Antibody Fv design against an archaeal SRP19

Target, signal recognition particle 19 kDa protein from a Thermoprotei archaeon: MKGRDYLVIWPVYFDLNRSRSEGRKVAKKYAIPNPSLRDLVEAIKKLGLEHIVEENKYYPKFWWLYKGRVLVKKREPKSKLLKKIGEILRSSYELSGKRK

Starting Fv, heavy chain (HC) and light chain (LC): VH: QVQLQQSDAELVKPGASVKISCKASGYNFTWYDMHWVKQKPEQGLEWIGYIDLYYGKTKYNEKFKGKATLTADKSSSTAYMQLNSLTSEDSAVYFCKMGVDLYWGQGTTLTVSS VL: DIVMTQSQKFMSTSLGNRVSVTCKASQNVLSVLAWFQQKPGQSPKTLIYSASLRQSGVPDRFTGSGSGTDFTLTINNVQSEDLAEYFCQQMRHLPLTFGGGTKLEIK

Modelled complex:
């Protein structure tokens, strides 16, 4: 069950500046501008999730914008996991960016 | 299988320093932060800090800045915590922990005695 | 610093009963909370992460619920090996902070 053991999570899933057809997979309220691989990894670490970081994978449609992805061990439906990640990304962005 | 093997119990005199080790196995060492936690007898748990093993940065609870220094050796998959200027208040069990909540080491008992 | 409060320091129950251990955060921690079990003389063991997900090897009788500020660890069909102290920990904000613990006794 190799492919079913891990969910592939790309930073573009949470990009406020992208449409769903361009790769965003969460509602805008769960998205942030210009999410990085590091932002994604930090959110996953806060959730305590088993994961693998693949730094040298490029998102095909926007290979110049999105380097890297995270494989997360599947313990819940992907849509539920993405909302949890998005909540953390949004919260962290608001705390760090509200002084700008 | 994930294992975090900590160094043996230490008995030291006040004013000394000690370096506690935590050897990790069963996973990619750099994928997770290593956290350290203090537990005094009959008291709660206190978070000391972490070391980010991929980027090398550290974060400390303000209470432990100057007391604890976190380092690691990636080649041996071993994290270290040095405790300086020891006093009886430093007598405790110290745990390393893989990530925020994944796996705990077995603990290292530190006794600071005159 | 986020204060994690476990208002019940001690709880007593009988085998087979259902017990709930509560944990309250002084600020919203989303679902970024874990529950640990520490048996006498042992290191802590993770039971629940992400508020509601069981760690590998944890029996189904342990369930976690809640989000935001109010969290509950529920132990169904309490067994003799559940004699332990239970701690919550929030991981949303540094410094990471633990609840004071709840000791479960079995009559």
């Amino acid at each position: 069950m190799k492919g079913r053991d891990y969910l592939v999570i790309w930073p573009v899933y949470f990009d406020l500046n992208r449409s769903r057809s361009e790769g965003r997979k969460v509602a805008k309220k769960y998205a942030i501008p210009n999410p990085s691989l590091r932002d994604l990894v930090e959110a996953i670490k806060k959730l305590g999730l088993e994961h693998i970081v693949e730094e040298n994978k490029y998102y095909p449609k926007f290979w110049w914008l999105y380097k890297g992805r995270v494989l997360v061990k599947k313990r819940e439906p992907k849509s539920k996991l993405l909302k949890k990640i998005g909540e953390i990304l949004r919260s962290s962005y608001e705390l760090s960016g509200k002084r700008k | 299988q994930v294992q975090l093997q900590q160094s043996d119990a230490e008995l030291v005199k006040p004013g000394a320093s000690v370096k506690i080790s935590c050897k990790a196995s069963g996973y990619n060492f750099t994928w997770y932060d290593m956290h350290w936690v203090k537990q005094k007898p009959e008291q709660g748990l206190e978070w000391i800090g972490y070391i980010d093993l991929y980027y090398g940065k550290t974060k400390y609870n303000e209470k432990f800045k100057g007391k604890a220094t976190l380092t690691a050796d990636k080649s041996s998959s071993t994290a270290y915590m040095q405790l300086n200027s020891l006093t009886s208040e430093d007598s405790a069990v110290y745990f390393c922990k893989m990530g925020v909540d994944l796996y705990w080491g077995q603990g290292t008992t530190l006794t600071v005695s005159s | 610093d986020i204060v994690m409060t476990q208002s019940q320091k001690f709880m007593s129950t009988s085998l087979g009963n259902r017990v709930s251990v509560t944990c309250k955060a002084s600020q919203n921690v989303l679902s970024v909370l874990a529950w640990f079990q520490q048996k006498p003389g042992q290191s802590p063991k993770t039971l629940i992460y992400s508020a509601s997900l069981r760690q590998s090897g944890v029996p189904d009788r342990f369930t976690g619920s809640g989000s935001g500020t109010d969290f509950t660890l529920t132990i169904n069909n309490v067994q003799s090996e559940d004699l332990a102290e239970y701690f919550c920990q929030q991981m949303r904000h540094l410094p990471l902070t633990f609840g004071g613990g709840t000791k479960l006794e079995i009559k």

The site spans a helix bearing target R38, E42 and K45, the following stretch from G48 to E55, a loop with R75 and E76, and a helix running from K80 past S92. The HC mainly covers the first helix and the stretch after it, while the LC reaches the loop and second helix. Binder residues are marked HC or LC and numbered sequentially along each chain; unmarked residues belong to the target. All structures and binding effects are model predictions, and experiments could disagree.

With HC V100K + LC S52D, predicted affinity increases greatly over the starting design. LC S52, in CDR-L2, only grazes K84, whereas aspartate forms salt bridges with K80 and K84 despite the nearby E76. In CDR-H3, valine makes little contact, but lysine lies against the oppositely charged E50. Neighboring HC D101 gains a salt bridge with R75 and a backbone hydrogen bond with G48, while HC W31 loses its hydrogen bond to H51. Better charge matching is a likely cause, though neither substitution can be credited alone. This variant becomes the current lead.

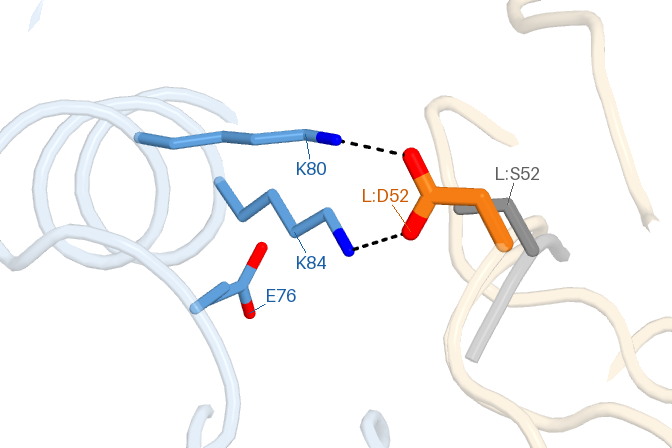
LC S52D beside target E76, K80 and K84, with the old side chain gray, the new one orange and target residues blue. Here and below, any dashes link polar atoms that lie close in one sampled model; some don't hold up in repeat predictions, and the text doesn't count them.

HC Y32F + LC S50D is computed to be strongly unfavorable, and no reliable complex emerges. In the current lead, HC Y32 of CDR-H1 rests on E50 and H51 and hydrogen bonds to the H51 backbone. LC S50 sits against L47 and hydrogen bonds to K84. Phenylalanine lacks the tyrosine hydroxyl, and aspartate puts charge beside a leucine; either could be costly.

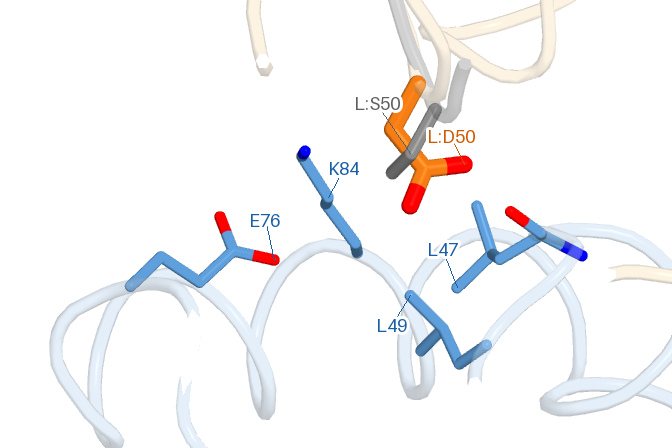
LC S50D overlaid on the lead's pose, with target L47, L49, E76 and K84.

For LC S31P + D52L, predicted binding is much weaker, with the binding mode uncertain. Leucine cannot form the salt bridges of LC D52 with K80 and K84. Proline replaces a serine that touches K84 and may also distort CDR-L1.

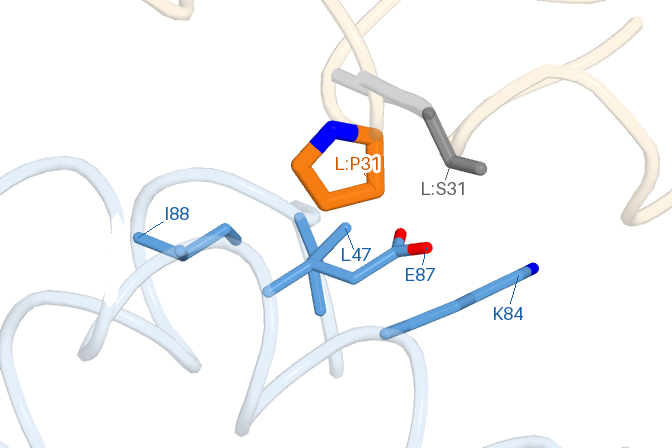
LC S31P overlaid on the lead's pose, with target L47, K84, E87 and I88.

HC D33Y sharply decreases predicted affinity, and the Fv cannot be placed with confidence. This CDR-H1 aspartate forms a salt bridge with K45. In these surroundings, a bulky neutral ring apparently does not make up for losing it.

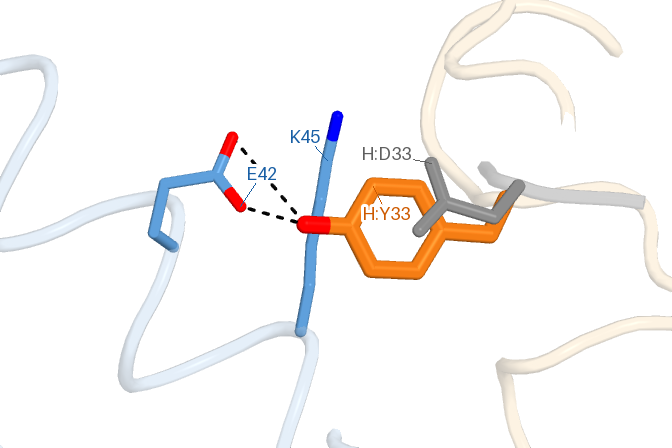
HC D33Y with target E42 and K45.

LC L53D is computed to be very unfavorable and gives no dependable structure. The CDR-L2 leucine lies against R75 and E76. Aspartate might pair with the arginine, but it offers less nonpolar surface and may repel the glutamate.

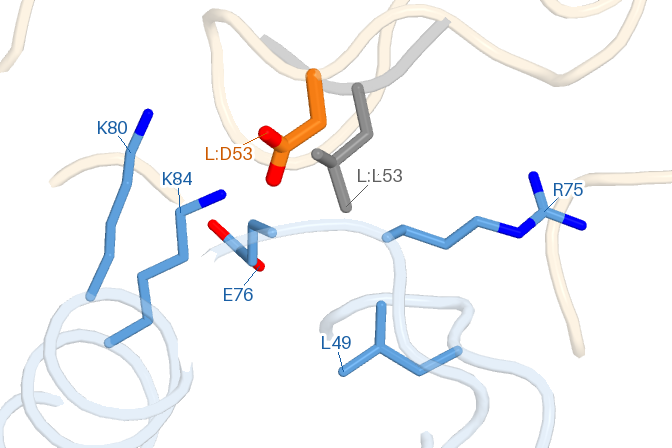
LC L53D overlaid on the lead's pose, with target L49, R75, E76, K80 and K84.

With HC Y32R + Y55F + K100M, predicted binding is weaker. HC R32 keeps the H51 contacts but loses E50, and HC F55 in CDR-H2 covers R38 and V41 as tyrosine does. HC M100 leaves E50 and only brushes K46, while HC D101 loses its bonds to G48 and R75. The losses cluster around E50 and CDR-H3, suggesting that this area matters, although the substitutions are not separated.

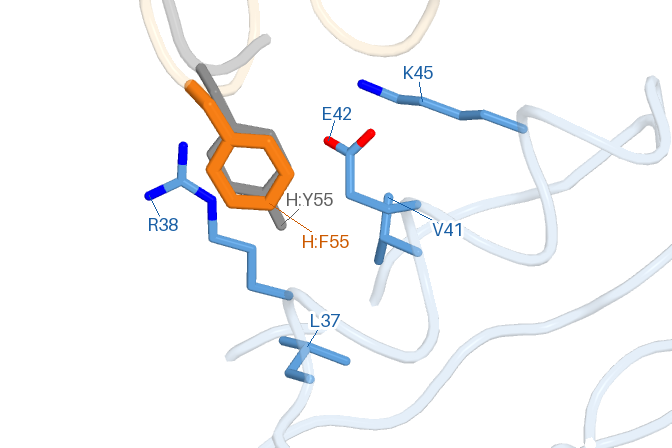
HC Y55F with target L37, R38, V41, E42 and K45.

Under HC D52V, predicted affinity decreases steeply and the complex is poorly defined. This CDR-H2 aspartate pairs with K45 while sitting near E42. Valine removes both attraction and repulsion, and the attraction appears to matter more.

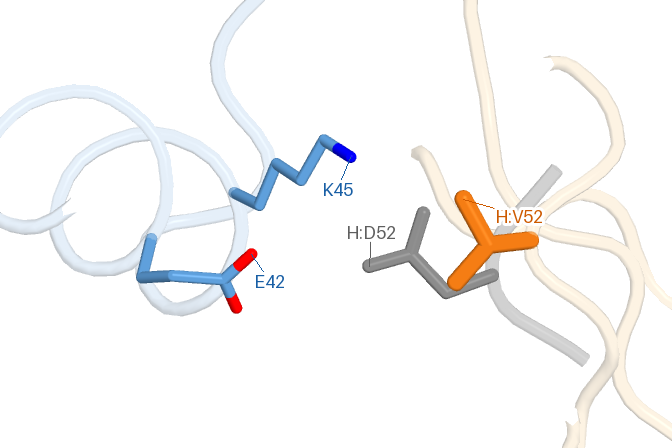
HC D52V with target E42 and K45.

HC Y54G + LC S31D + LC S50A makes predicted binding far weaker, leaving no trustworthy pose. Glycine removes a CDR-H2 ring that covers V53 and hydrogen bonds to E55. Alanine removes the LC S50 hydroxyl beside K84, and LC D31 brings negative charge near E87 as well as K84. Any of these could contribute.

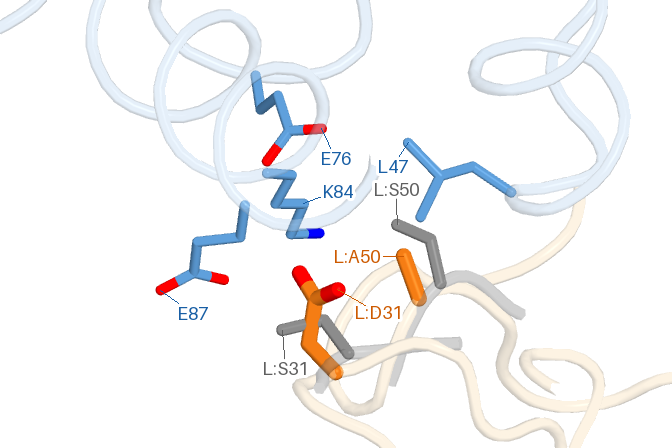
LC S50A and LC S31D overlaid on the lead's pose, with target L47, E76, K84 and E87.

HC D101E is computed to be strongly favorable and becomes the current lead. Both CDR-H3 acids make a backbone hydrogen bond with G48 and a salt bridge with R75, and both lie near E50. The contacts therefore do not explain the gain, though the longer side chain may reach R75 with less strain.

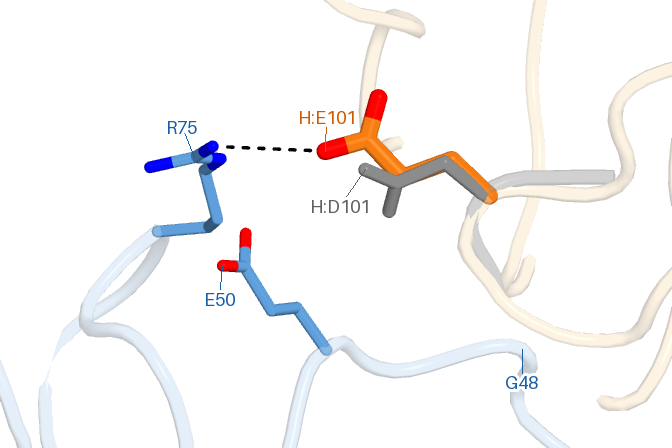
HC D101E with target G48, E50 and R75.

When HC D33Y is made in this new lead, predicted affinity again decreases sharply, without a reliable pose. The substitution still removes a salt bridge with K45, and HC E101 evidently does not compensate.

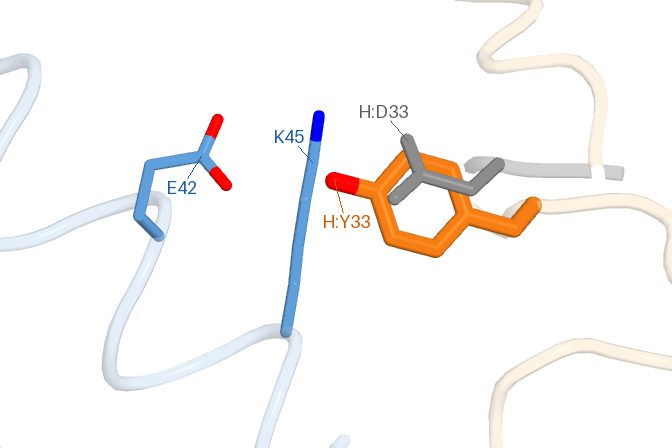
HC D33Y in the HC E101 background, with target E42 and K45.

For HC Y32S + HC Y55N + LC L53Y, predicted binding is much weaker and the docking is uncertain. Small polar side chains replace the rings that cover E50 and H51 (HC Y32) and R38 and V41 (HC Y55), probably sacrificing packing. Tyrosine may also fit poorly where LC L53 meets R75 and E76.

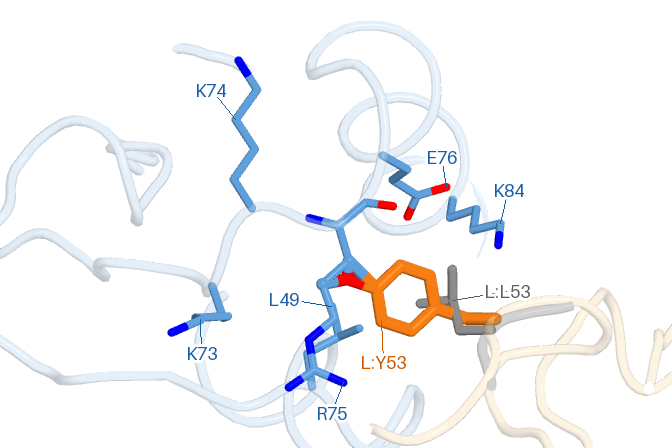
LC L53Y with target L49, K73, K74, R75, E76 and K84.

LC L30T + M91R is computed to be highly unfavorable, with no well-determined complex. Threonine offers less hydrophobic surface than the CDR-L1 leucine resting on E87 and I88. LC M91 in CDR-L3 scarcely reaches K46, and arginine would put like charge near that lysine.

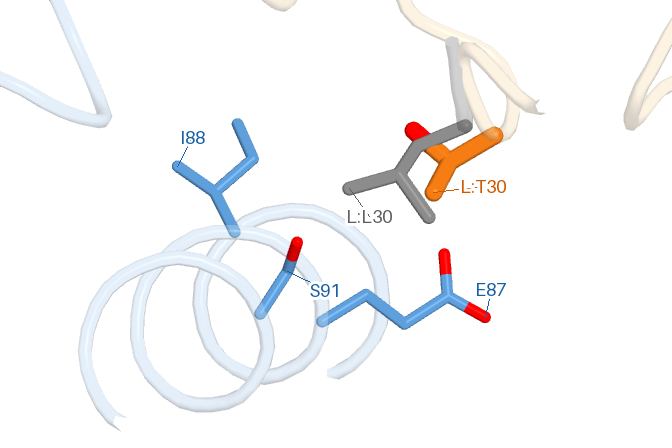
LC L30T overlaid on the lead's pose, with target E87, I88 and S91.

With HC W31V + HC D33Y + LC L94D, predicted affinity increases, and this variant becomes the current lead. HC W31 lies on I52, whereas valine contacts H51 and makes a backbone hydrogen bond to K45. HC Y33 packs against K45 in place of the salt bridge, and HC Y55 gains contact with E42. LC position 94 has no persistent target contact before or after. Since HC D33Y alone is unfavorable, its effect seems to depend on context. Removing the large tryptophan may let CDR-H1 settle around the new ring, but an indirect role for LC D94 cannot be excluded.

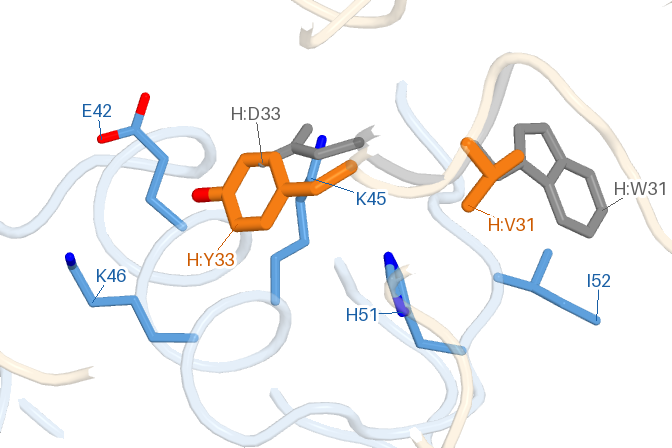
HC W31V and HC D33Y with target E42, K45, K46, H51 and I52.

HC Y54E + LC Y49S + LC D52V greatly decreases predicted affinity and yields no convincing pose. Glutamate faces the like-charged E55, where tyrosine makes a hydrogen bond. Serine removes a framework ring lying over G48 and L49, and valine gives up the salt bridges with K80 and K84. Each is a plausible cost.

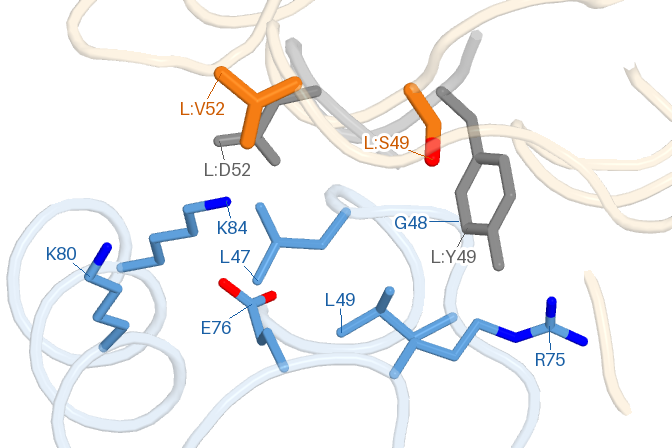
LC D52V and LC Y49S with target L47, G48, L49, R75, E76, K80 and K84.

HC Y55W leaves predicted binding about the same and is not carried forward. Tryptophan still covers R38 and V41, and both it and HC Y33 now hydrogen bond to E42. The position seems to accept a larger ring, but the added bonds bring no clear benefit.

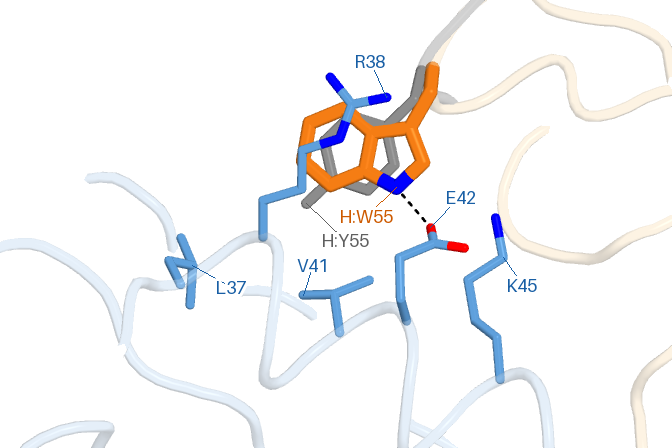
HC Y55W with target L37, R38, V41, E42 and K45.

After HC K57L, predicted affinity is essentially unchanged, so the current lead stands. The CDR-H2 lysine pairs with E42 but sits near R38, while leucine only skims R38, and HC Y55 loses its E42 contact. The lost attraction and relieved repulsion may roughly cancel.

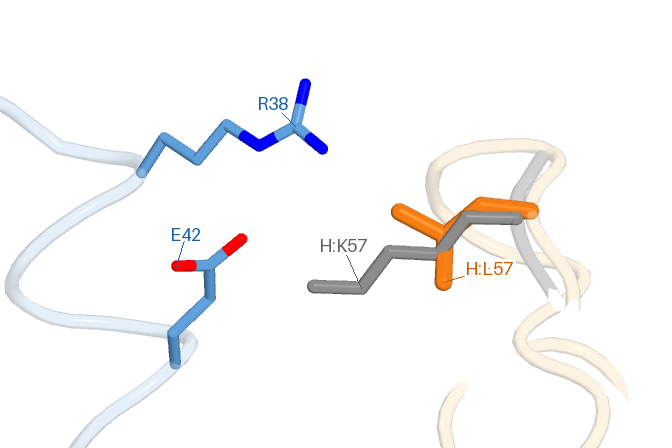
HC K57L with target R38 and E42.

The best design overall carries HC W31V + D33Y + V100K + D101E and LC S52D + L94D. Its interface is modelled with confidence, and its predicted binding is much stronger than that of the starting Fv.

Final sequence: VH: QVQLQQSDAELVKPGASVKISCKASGYNFTVYYMHWVKQKPEQGLEWIGYIDLYYGKTKYNEKFKGKATLTADKSSSTAYMQLNSLTSEDSAVYFCKMGKELYWGQGTTLTVSS VL: DIVMTQSQKFMSTSLGNRVSVTCKASQNVLSVLAWFQQKPGQSPKTLIYSADLRQSGVPDRFTGSGSGTDFTLTINNVQSEDLAEYFCQQMRHDPLTFGGGTKLEIK

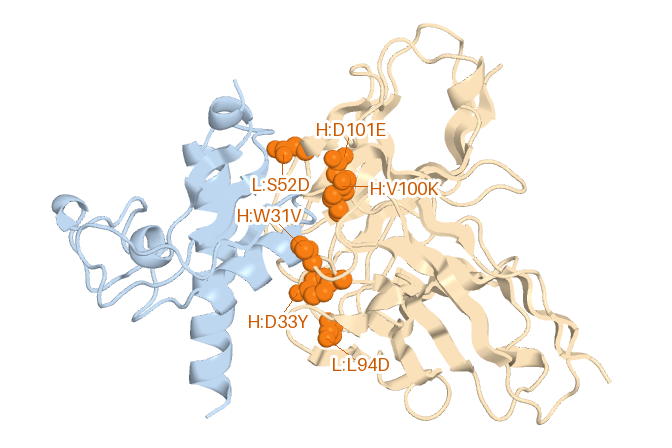
The final complex, with the target pale blue, the binder pale orange and side chains that differ from the start as orange spheres.

The predictions favor acids facing this target's basic residues: aspartate at HC 52 for K45, glutamate at HC 101 for R75, and aspartate at LC 52 for K80 and K84. They also favor leucine at LC 53 against R75 and E76. Evidence from combined substitutions supports lysine at HC 100 beside E50, tyrosines at HC 32, HC 54 and LC 49 along the G48 to E55 stretch, leucine at LC 30 on I88, and serines at LC 31 and LC 50 beside K84. HC 55 accepts tyrosine or tryptophan over R38 and V41, and HC 57 tolerates lysine or leucine.

The computed results argue against making HC 52 or LC 52 hydrophobic, shrinking the contact rings, or placing an acid at LC 53, where it faces E76. Tyrosine at HC 33 is favored only alongside HC V31 and LC D94; without those changes, the predictions prefer an aspartate paired with K45.